Reading a minibinder's interface with a PUA-like protein

A tyrosine near the end of a helix, set between a glycine and a phenylalanine, is the most distinctive residue of this site on the target, a PUA-like protein. Around it lie strands and loops with both charged and nonpolar side chains. The binder is a helical minibinder of 68 residues.

The target sequence, possibly one domain of the protein: MKQLGFVSELIPLVLSGEKTITWRRQPYDFDILPGDVLEFVESVTRKPFARAKIVSVNNTTFGGMRHEDKEGHEKFVSEEEMYRTYSGYFGYSVTGSSLVKVIKFKLI

The starting binder: SNVTYEEYKEAMGVTLEEFAEQMKNAAEFSRERDPLLSKALEEGVELYEQGKLTDEQKDEHARLLKDV

This is the structural model for those sequences.
Amino acid sequence: MKQLGFVSELIPLVLSGEKTITWRRQPYDFDILPGDVLEFVESVTRKPFARAKIVSVNNTTFGGMRHEDKEGHEKFVSEEEMYRTYSGYFGYSVTGSSLVKVIKFKLI
Amino acid sequence: SNVTYEEYKEAMGVTLEEFAEQMKNAAEFSRERDPLLSKALEEGVELYEQGKLTDEQKDEHARLLKDV
């Protein structure tokens, strides 16, 4: 079964149903497709915490994300905070031109 | 969705040095937010700096970065 990792701080948001969208670094397509059933794991320990069906995958840029790409994602107080946060997660500078894979999922 | 280091390197267009810098930056960001993640990334940076990062460890850290 394909796996998708989440950092520990985000797991409660996934489990509560508040988080139904995740944004990933992806300049190219990887093998996550709509209709896939994935095992969700903690990124470091790989401990399973949920299973989910992938509803949609949208490859775009951070500046190109639309309302539907953000609805179901945790919110930021500003775009500056968003870029700072994702630059931190990704380990490189993220701007509006940076590629992003928007993955929408539903727990099962 | 496993990724190898070579796949990560090709997709991201990074050298090994740049890959290690990504680990270092992500570890610094995560130090207070997610200490477990930060520790895992710092261990990879230390192995790189010592010239001891094996191919298996590169693959493990590529998967970790991809999943963040």

All structures and effects here come from computation, and none from experiment. Each design is compared with the reference, the best binder so far, and its changes carry forward only if it improves on that.

We begin with N25S and A40I. Binder N25, in helix 2, lies against target G91 and hydrogen-bonds to its backbone, while A40 in helix 3 grazes target V44. The predicted effect is strongly negative. S25 bonds to the backbone of target G88 instead, and I40 still only grazes V44. Serine may be too short to replace asparagine, but the two changes cannot be separated.

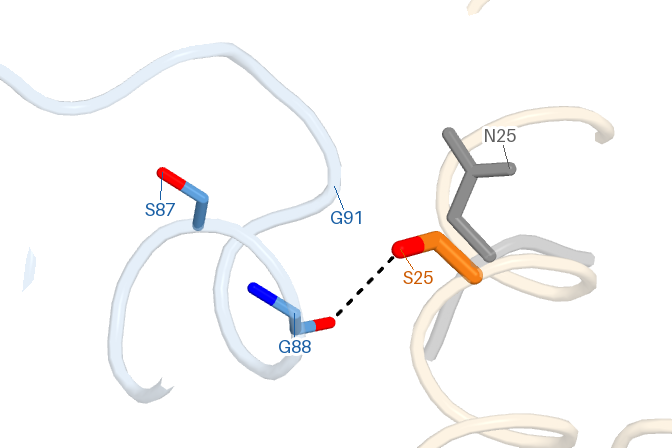
N25S near target G88 and G91, with the old side chain gray, the new one orange and target residues blue. In every panel, a dashed line is a polar contact in that particular model; the text goes by what most predictions agree on, which may be fewer bonds.

M12L alters a helix 1 methionine that rests on target R25, P27 and Y92. Here the predicted effect is negative. Leucine only brushes target Q26 and Y92, which suggests that spanning this patch takes methionine's longer, unbranched chain.

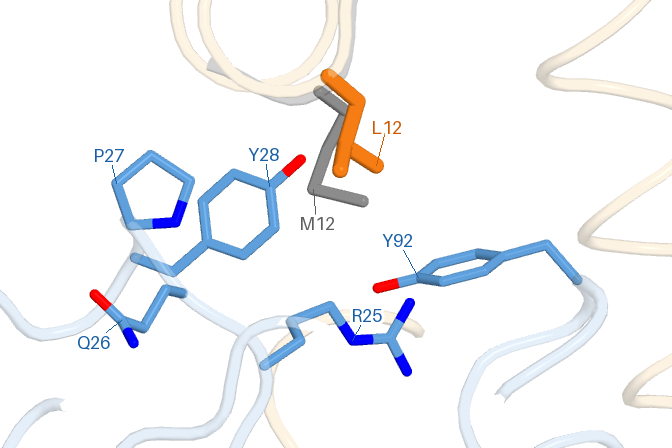
M12L with target R25, Q26, P27 and Y92.

In helix 3, L37Q replaces a leucine lying on target V44. The change has a negative predicted effect. Glutamine touches both V7 and V44 of the target, but placing an amide against valines is probably a poor trade. Binder D67 also loses hydrogen bonds to target G5 and S43.

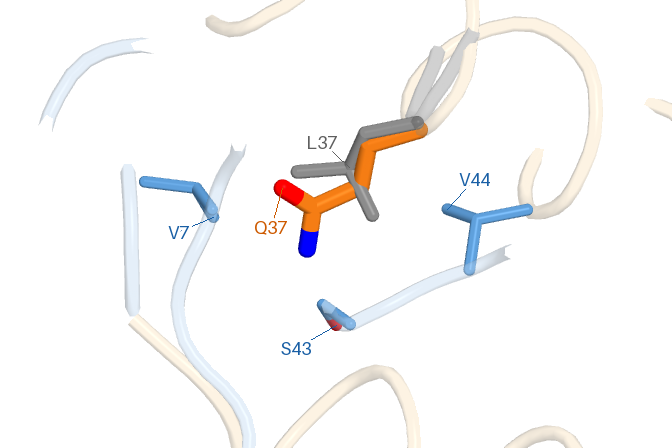
L37Q with target V7, S43 and V44.

A11M lengthens a helix 1 alanine that sits against target P27. The predicted effect is large and negative. Methionine keeps P27 and reaches target Y28, while binder Q22 leaves target Y92. These contacts do not explain so large a loss.

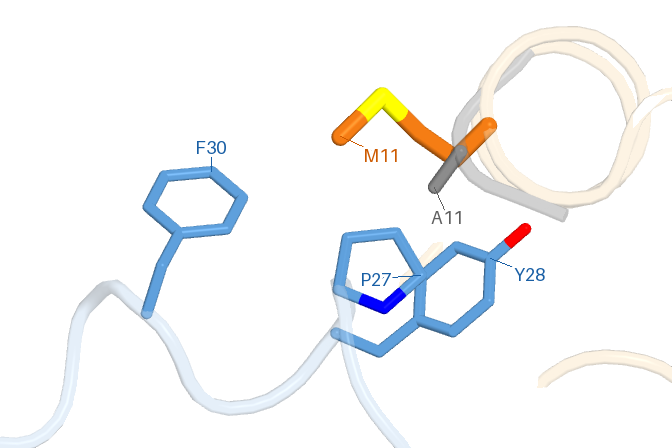
A11M with target P27, Y28 and F30.

A11H puts a ring at the same position beside target P27. Its predicted effect is negative, though less so than methionine's. Histidine stays on P27, binder V3 and Y8 meet target Y28, and binder K66 trades target F30 for a salt bridge with target D29. Again the contacts offer no clear cause.

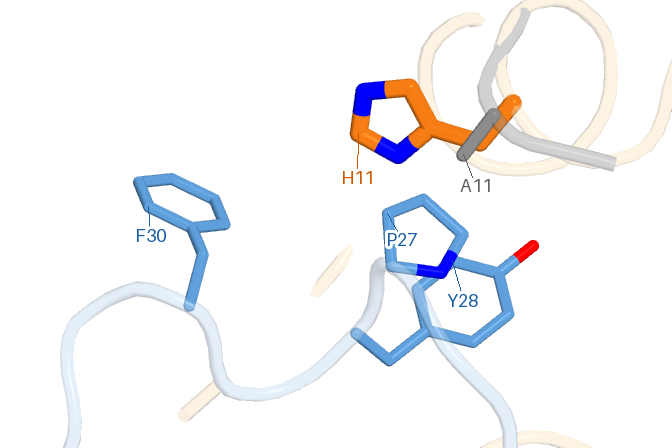
A11H with target P27, Y28 and F30.

The next design pairs E21D with L65Y. Binder E21 in helix 2 hardly reaches target G91, and L65 in helix 4 hydrogen-bonds to target R25 through its backbone. Together they have a strongly negative predicted effect. D21 makes no lasting contact. Y65 keeps the backbone bond, lies against target R25 and F90, and bonds to the F90 backbone, but binder Y8 loses its hydrogen bond to R25. The new ring may crowd that area, although E21D could contribute.

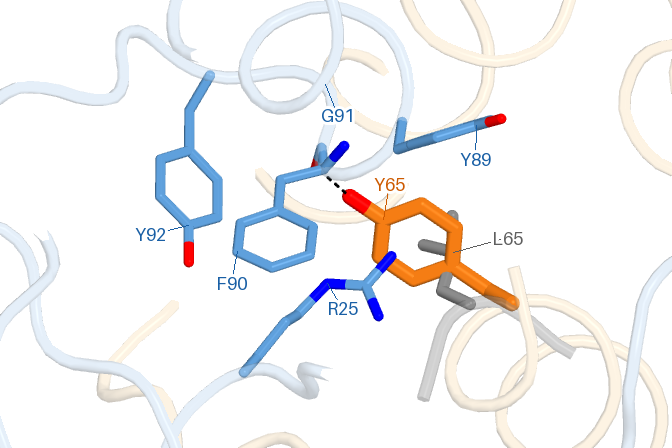
L65Y with target R25, Y89 and F90.

Y8M and F29L remove aromatic rings from the binder. Y8 in helix 1 leans on target R25 and hydrogen-bonds to it, and F29 in helix 2 covers target T85, G88 and Y89. The predicted effect is severely negative, with no reliable placement of the binder. A glycine leaves a flat spot on a helix that a ring can cover well, so losing F29 is a plausible cause, as is losing Y8.

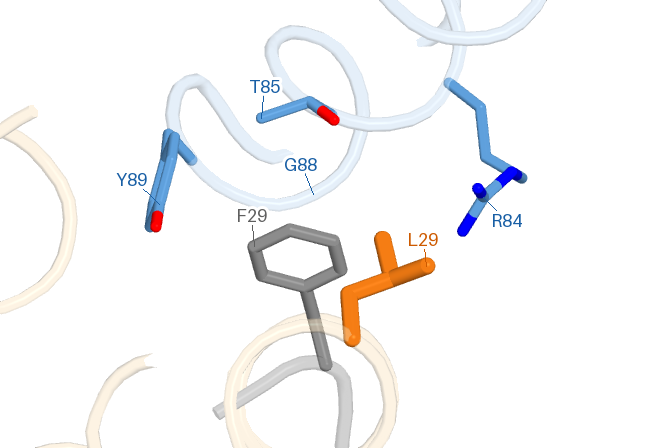
F29L with target T85, G88 and Y89.

R33E reverses the charge of a helix 2 arginine that lies along target E9 and forms a salt bridge with it. This gives a large negative predicted effect. Glutamate now sits close to E9, and the likely explanation is that repulsion has replaced attraction.

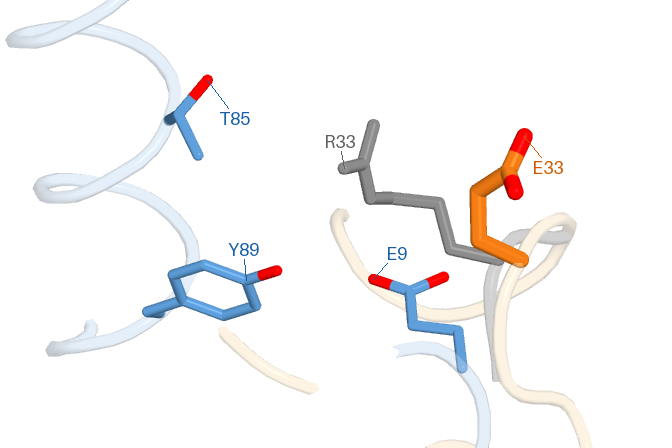
R33E with target E9, T85 and Y89.

E18D and D67E each swap one acid for the other. Binder E18 in helix 2 has no lasting contact. D67, in the C-terminal tail, hydrogen-bonds with target G5, R24 and S43 and forms a salt bridge with target R46. The predicted effect is strongly negative. The binder adopts a different pose, with D18 on target S97 and E67 skimming target Q26 and N59. The tail's network may need aspartate's exact length, though neither change is tried alone.

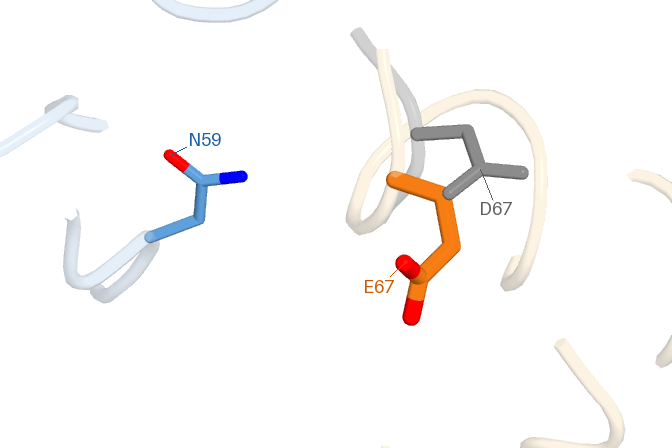
D67E near target N59, with the old binder laid onto the new pose.

A26K extends a helix 2 alanine that only skims target G88, Y89 and G91. The predicted effect is positive, and this design becomes the reference. Lysine lies along Y89 and hydrogen-bonds to its backbone. Carbonyls are exposed at a helix's C-terminal end, so a flexible chain with a positive tip probably suits this spot. Binder K66 also gains a salt bridge with target D29.

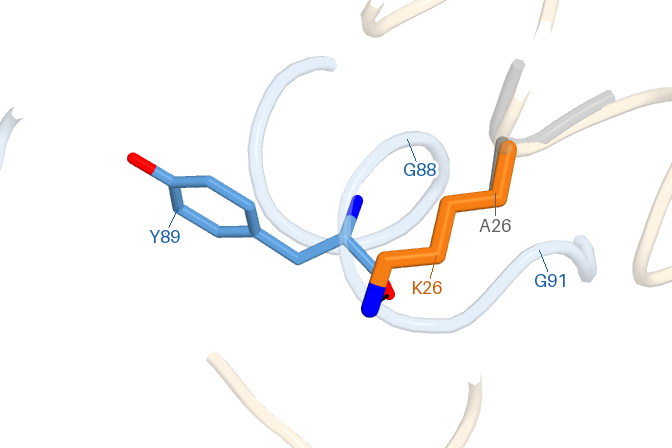
A26K with target G88, Y89 and G91.

A11L and Q50N come next. In the new reference, binder A11 touches target P27 and Y28, and Q50 in helix 3 makes no lasting contact. The pair has a positive predicted effect, so both join K26 in the reference. L11 rests on target P27 and D29, binder V3 and K66 shift their packing from Y28 to D29, and N50 stays clear. Leucine's shape may suit this loop better than methionine or histidine did, but the background differs and Q50N may share the credit.

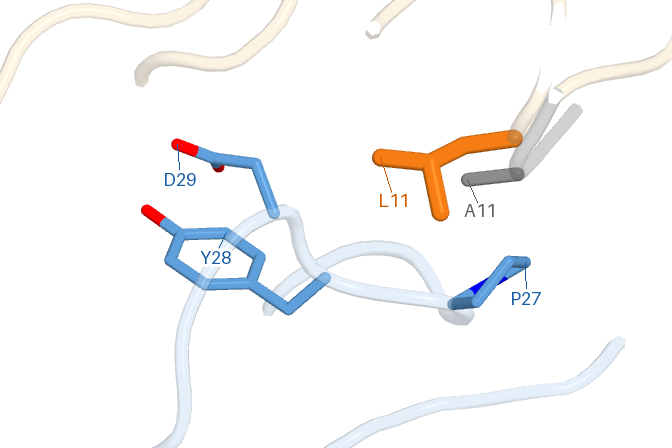
A11L with target P27, Y28 and D29.

V3R and V68D put charges near both ends of the binder. V3 touches target D29. The terminal V68 pairs its backbone with target G5 and V7 and nestles among target R24, Y86, Y89 and F90. The predicted effect is markedly negative. R3 finds no steady partner. D68 gains a salt bridge with R24 and a hydrogen bond to Y86, but loses G5 and F90. Burying a carboxylate among rings may cost more than those bonds return, and V3R may add to the loss.

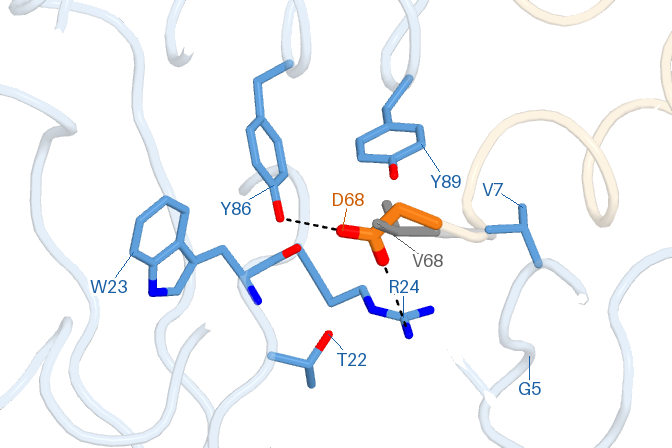
V68D with target V7, R24, Y86 and Y89.

D34E and V68F enlarge both residues. Binder D34, in a loop, hydrogen-bonds to the backbone of target S8 and sits near the like charge of target E42, while V68 occupies the pocket just described. A large negative predicted effect follows, and the complex cannot be modelled with confidence. Phenylalanine might overfill the pocket, or glutamate might overshoot S8.

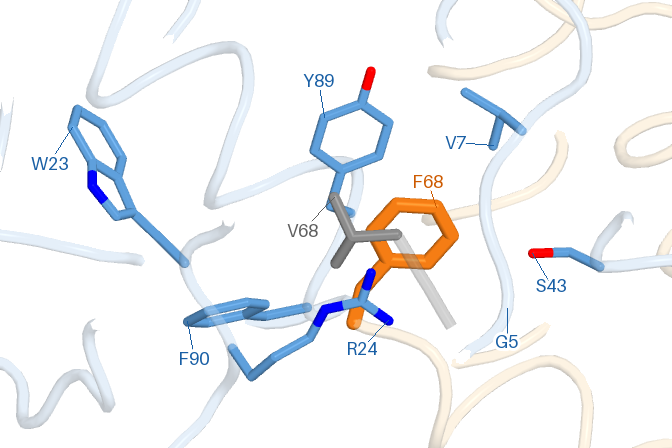
V68F with target R24, Y89 and F90.

Another design combines S1I with F29D. Binder S1 brushes target M1, Q3 and F30, and F29 still covers target T85, G88 and Y89. The predicted effect is heavily negative, and no dependable pose emerges. A small acid seems a poor substitute for a ring on this helix face, though S1I is not ruled out.

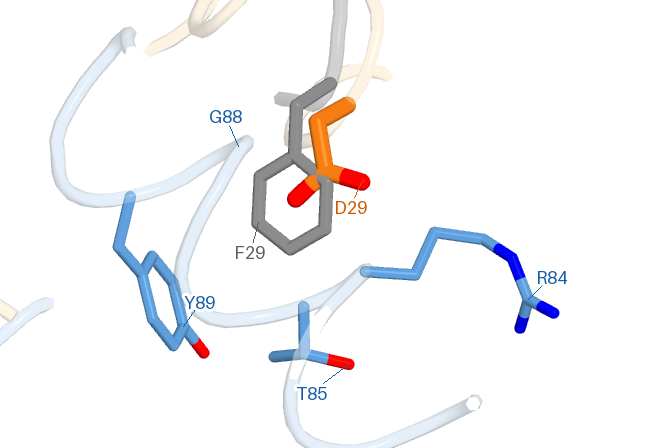
F29D with target T85, G88 and Y89.

F29Y adds a hydroxyl to that same ring. It comes with D67M, at the aspartate that now touches target G5, hydrogen-bonds to target S43 and pairs with target R46. The predicted effect is strongly negative, again without a trustworthy pose. Methionine cannot make the salt bridge, and the hydroxyl may not fit, so either could be responsible.

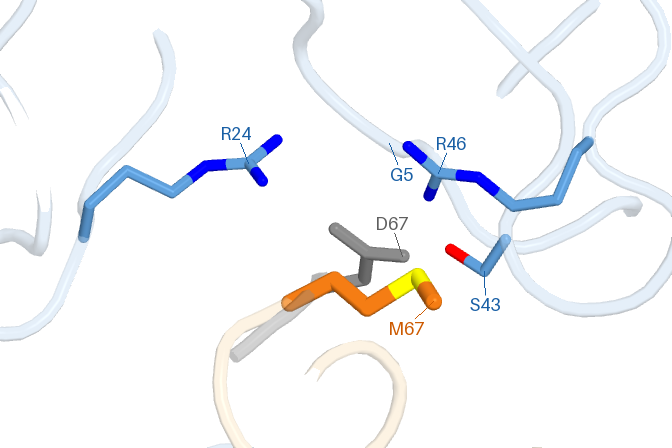
D67M with target G5, R24, S43 and R46.

L64F enlarges a helix 4 leucine resting on target V44. The predicted effect is essentially neutral, and the reference stays. Phenylalanine only grazes target S43 and V44, suggesting an edge position where extra bulk makes little difference.

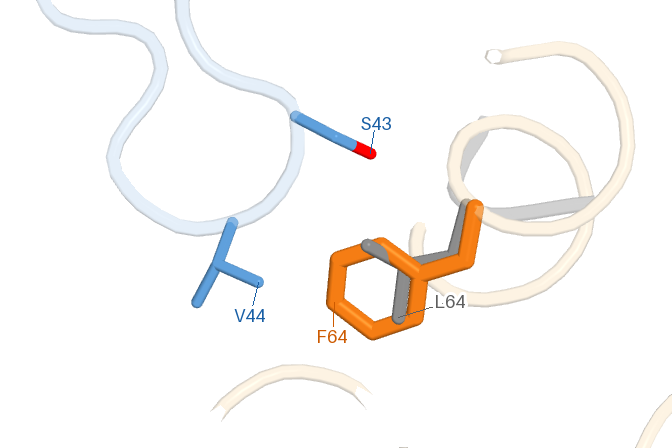
L64F with target S43 and V44.

K26H replaces the binder lysine that lies along target Y89 and bonds to its backbone. Its predicted effect is large and negative. Histidine keeps both interactions, so they alone cannot explain lysine's advantage. Charge or flexibility may matter, since histidine is stiffer and mostly neutral. Binder V3 and L11 also lose target D29.

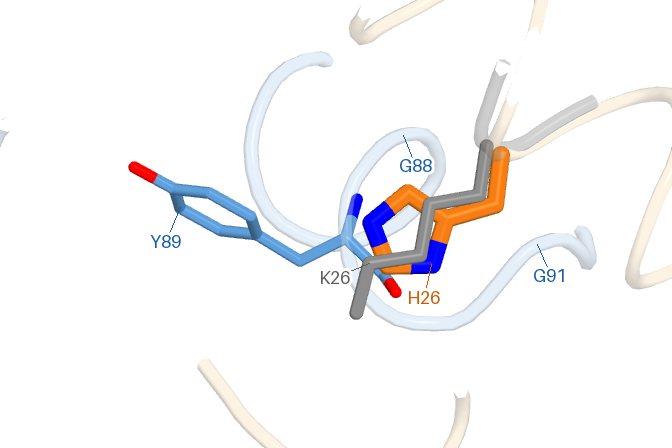
K26H with target G88, Y89 and G91.

K66S and V68S shorten the helix 4 lysine that forms a salt bridge with target D29, and make the valine in the target's aromatic pocket polar. The predicted effect is sharply negative. S66 touches target Y28 instead. S68 hydrogen-bonds to target R24 and the W23 backbone and keeps V7 and Y89, but loses G5, Y86 and F90. The lost salt bridge and the underfilled pocket are both plausible causes.

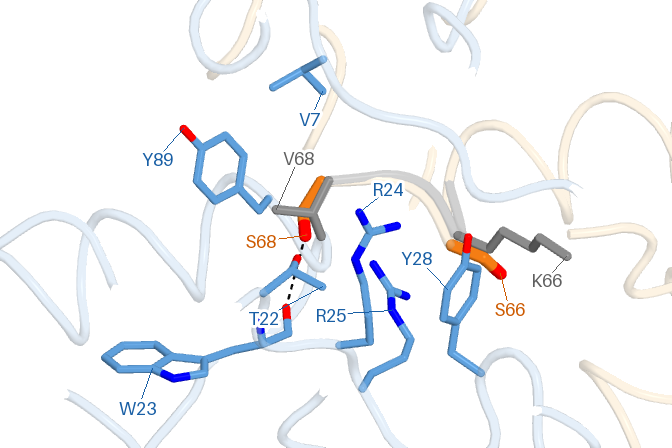
V68S and K66S with target W23, R24, Y28 and Y89.

Y8F is combined with L64F. Binder Y8 now only brushes target R25 and F90, and L64 rests on target V44. The predicted effect is strongly negative. F8 lies against R25, and F64 against target S43 and V44. Because L64F alone is neutral, suspicion falls on the missing hydroxyl or on the combination, though the contacts show no reason.

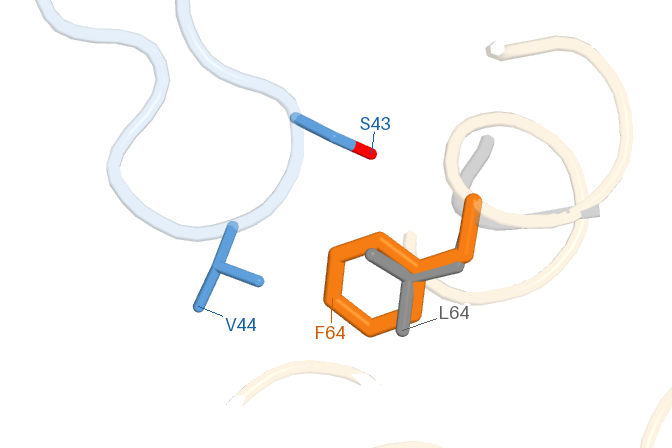
L64F with target S43 and V44.

The best design overall carries A11L, A26K and Q50N. Its predicted improvement over the start is large, and its interface is modelled with confidence.

Its sequence: SNVTYEEYKELMGVTLEEFAEQMKNKAEFSRERDPLLSKALEEGVELYENGKLTDEQKDEHARLLKDV

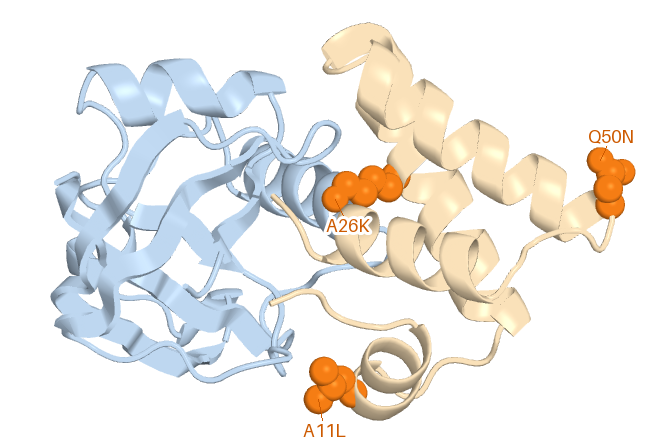
The final complex, with the target pale blue, the binder pale orange and side chains that differ from the start as orange spheres.

The predictions favor a binder whose helix 2 follows the end of the target helix around Y89, with lysine at 26 and arginine at 33 facing target E9. They favor methionine at 12 against target R25 and Y92, and leucine at 37 on target V44. On evidence from paired changes, they also favor asparagine at 25, phenylalanine at 29 over target G88, tyrosine at 8, and leucine at 11 on target P27. By the same kind of evidence, the C-terminus is best left with lysine at 66 for target D29, aspartate at 67 for target R46, and valine at 68 among the target's aromatic rings.

They argue against an acid facing target E9, histidine at binder 26, methionine or histidine at 11, and an amide at 37. Polar or bulky replacements at 68 also look risky. Extra contacts alone are a poor guide, since several designs gain hydrogen bonds or packing and still fare worse in the predictions.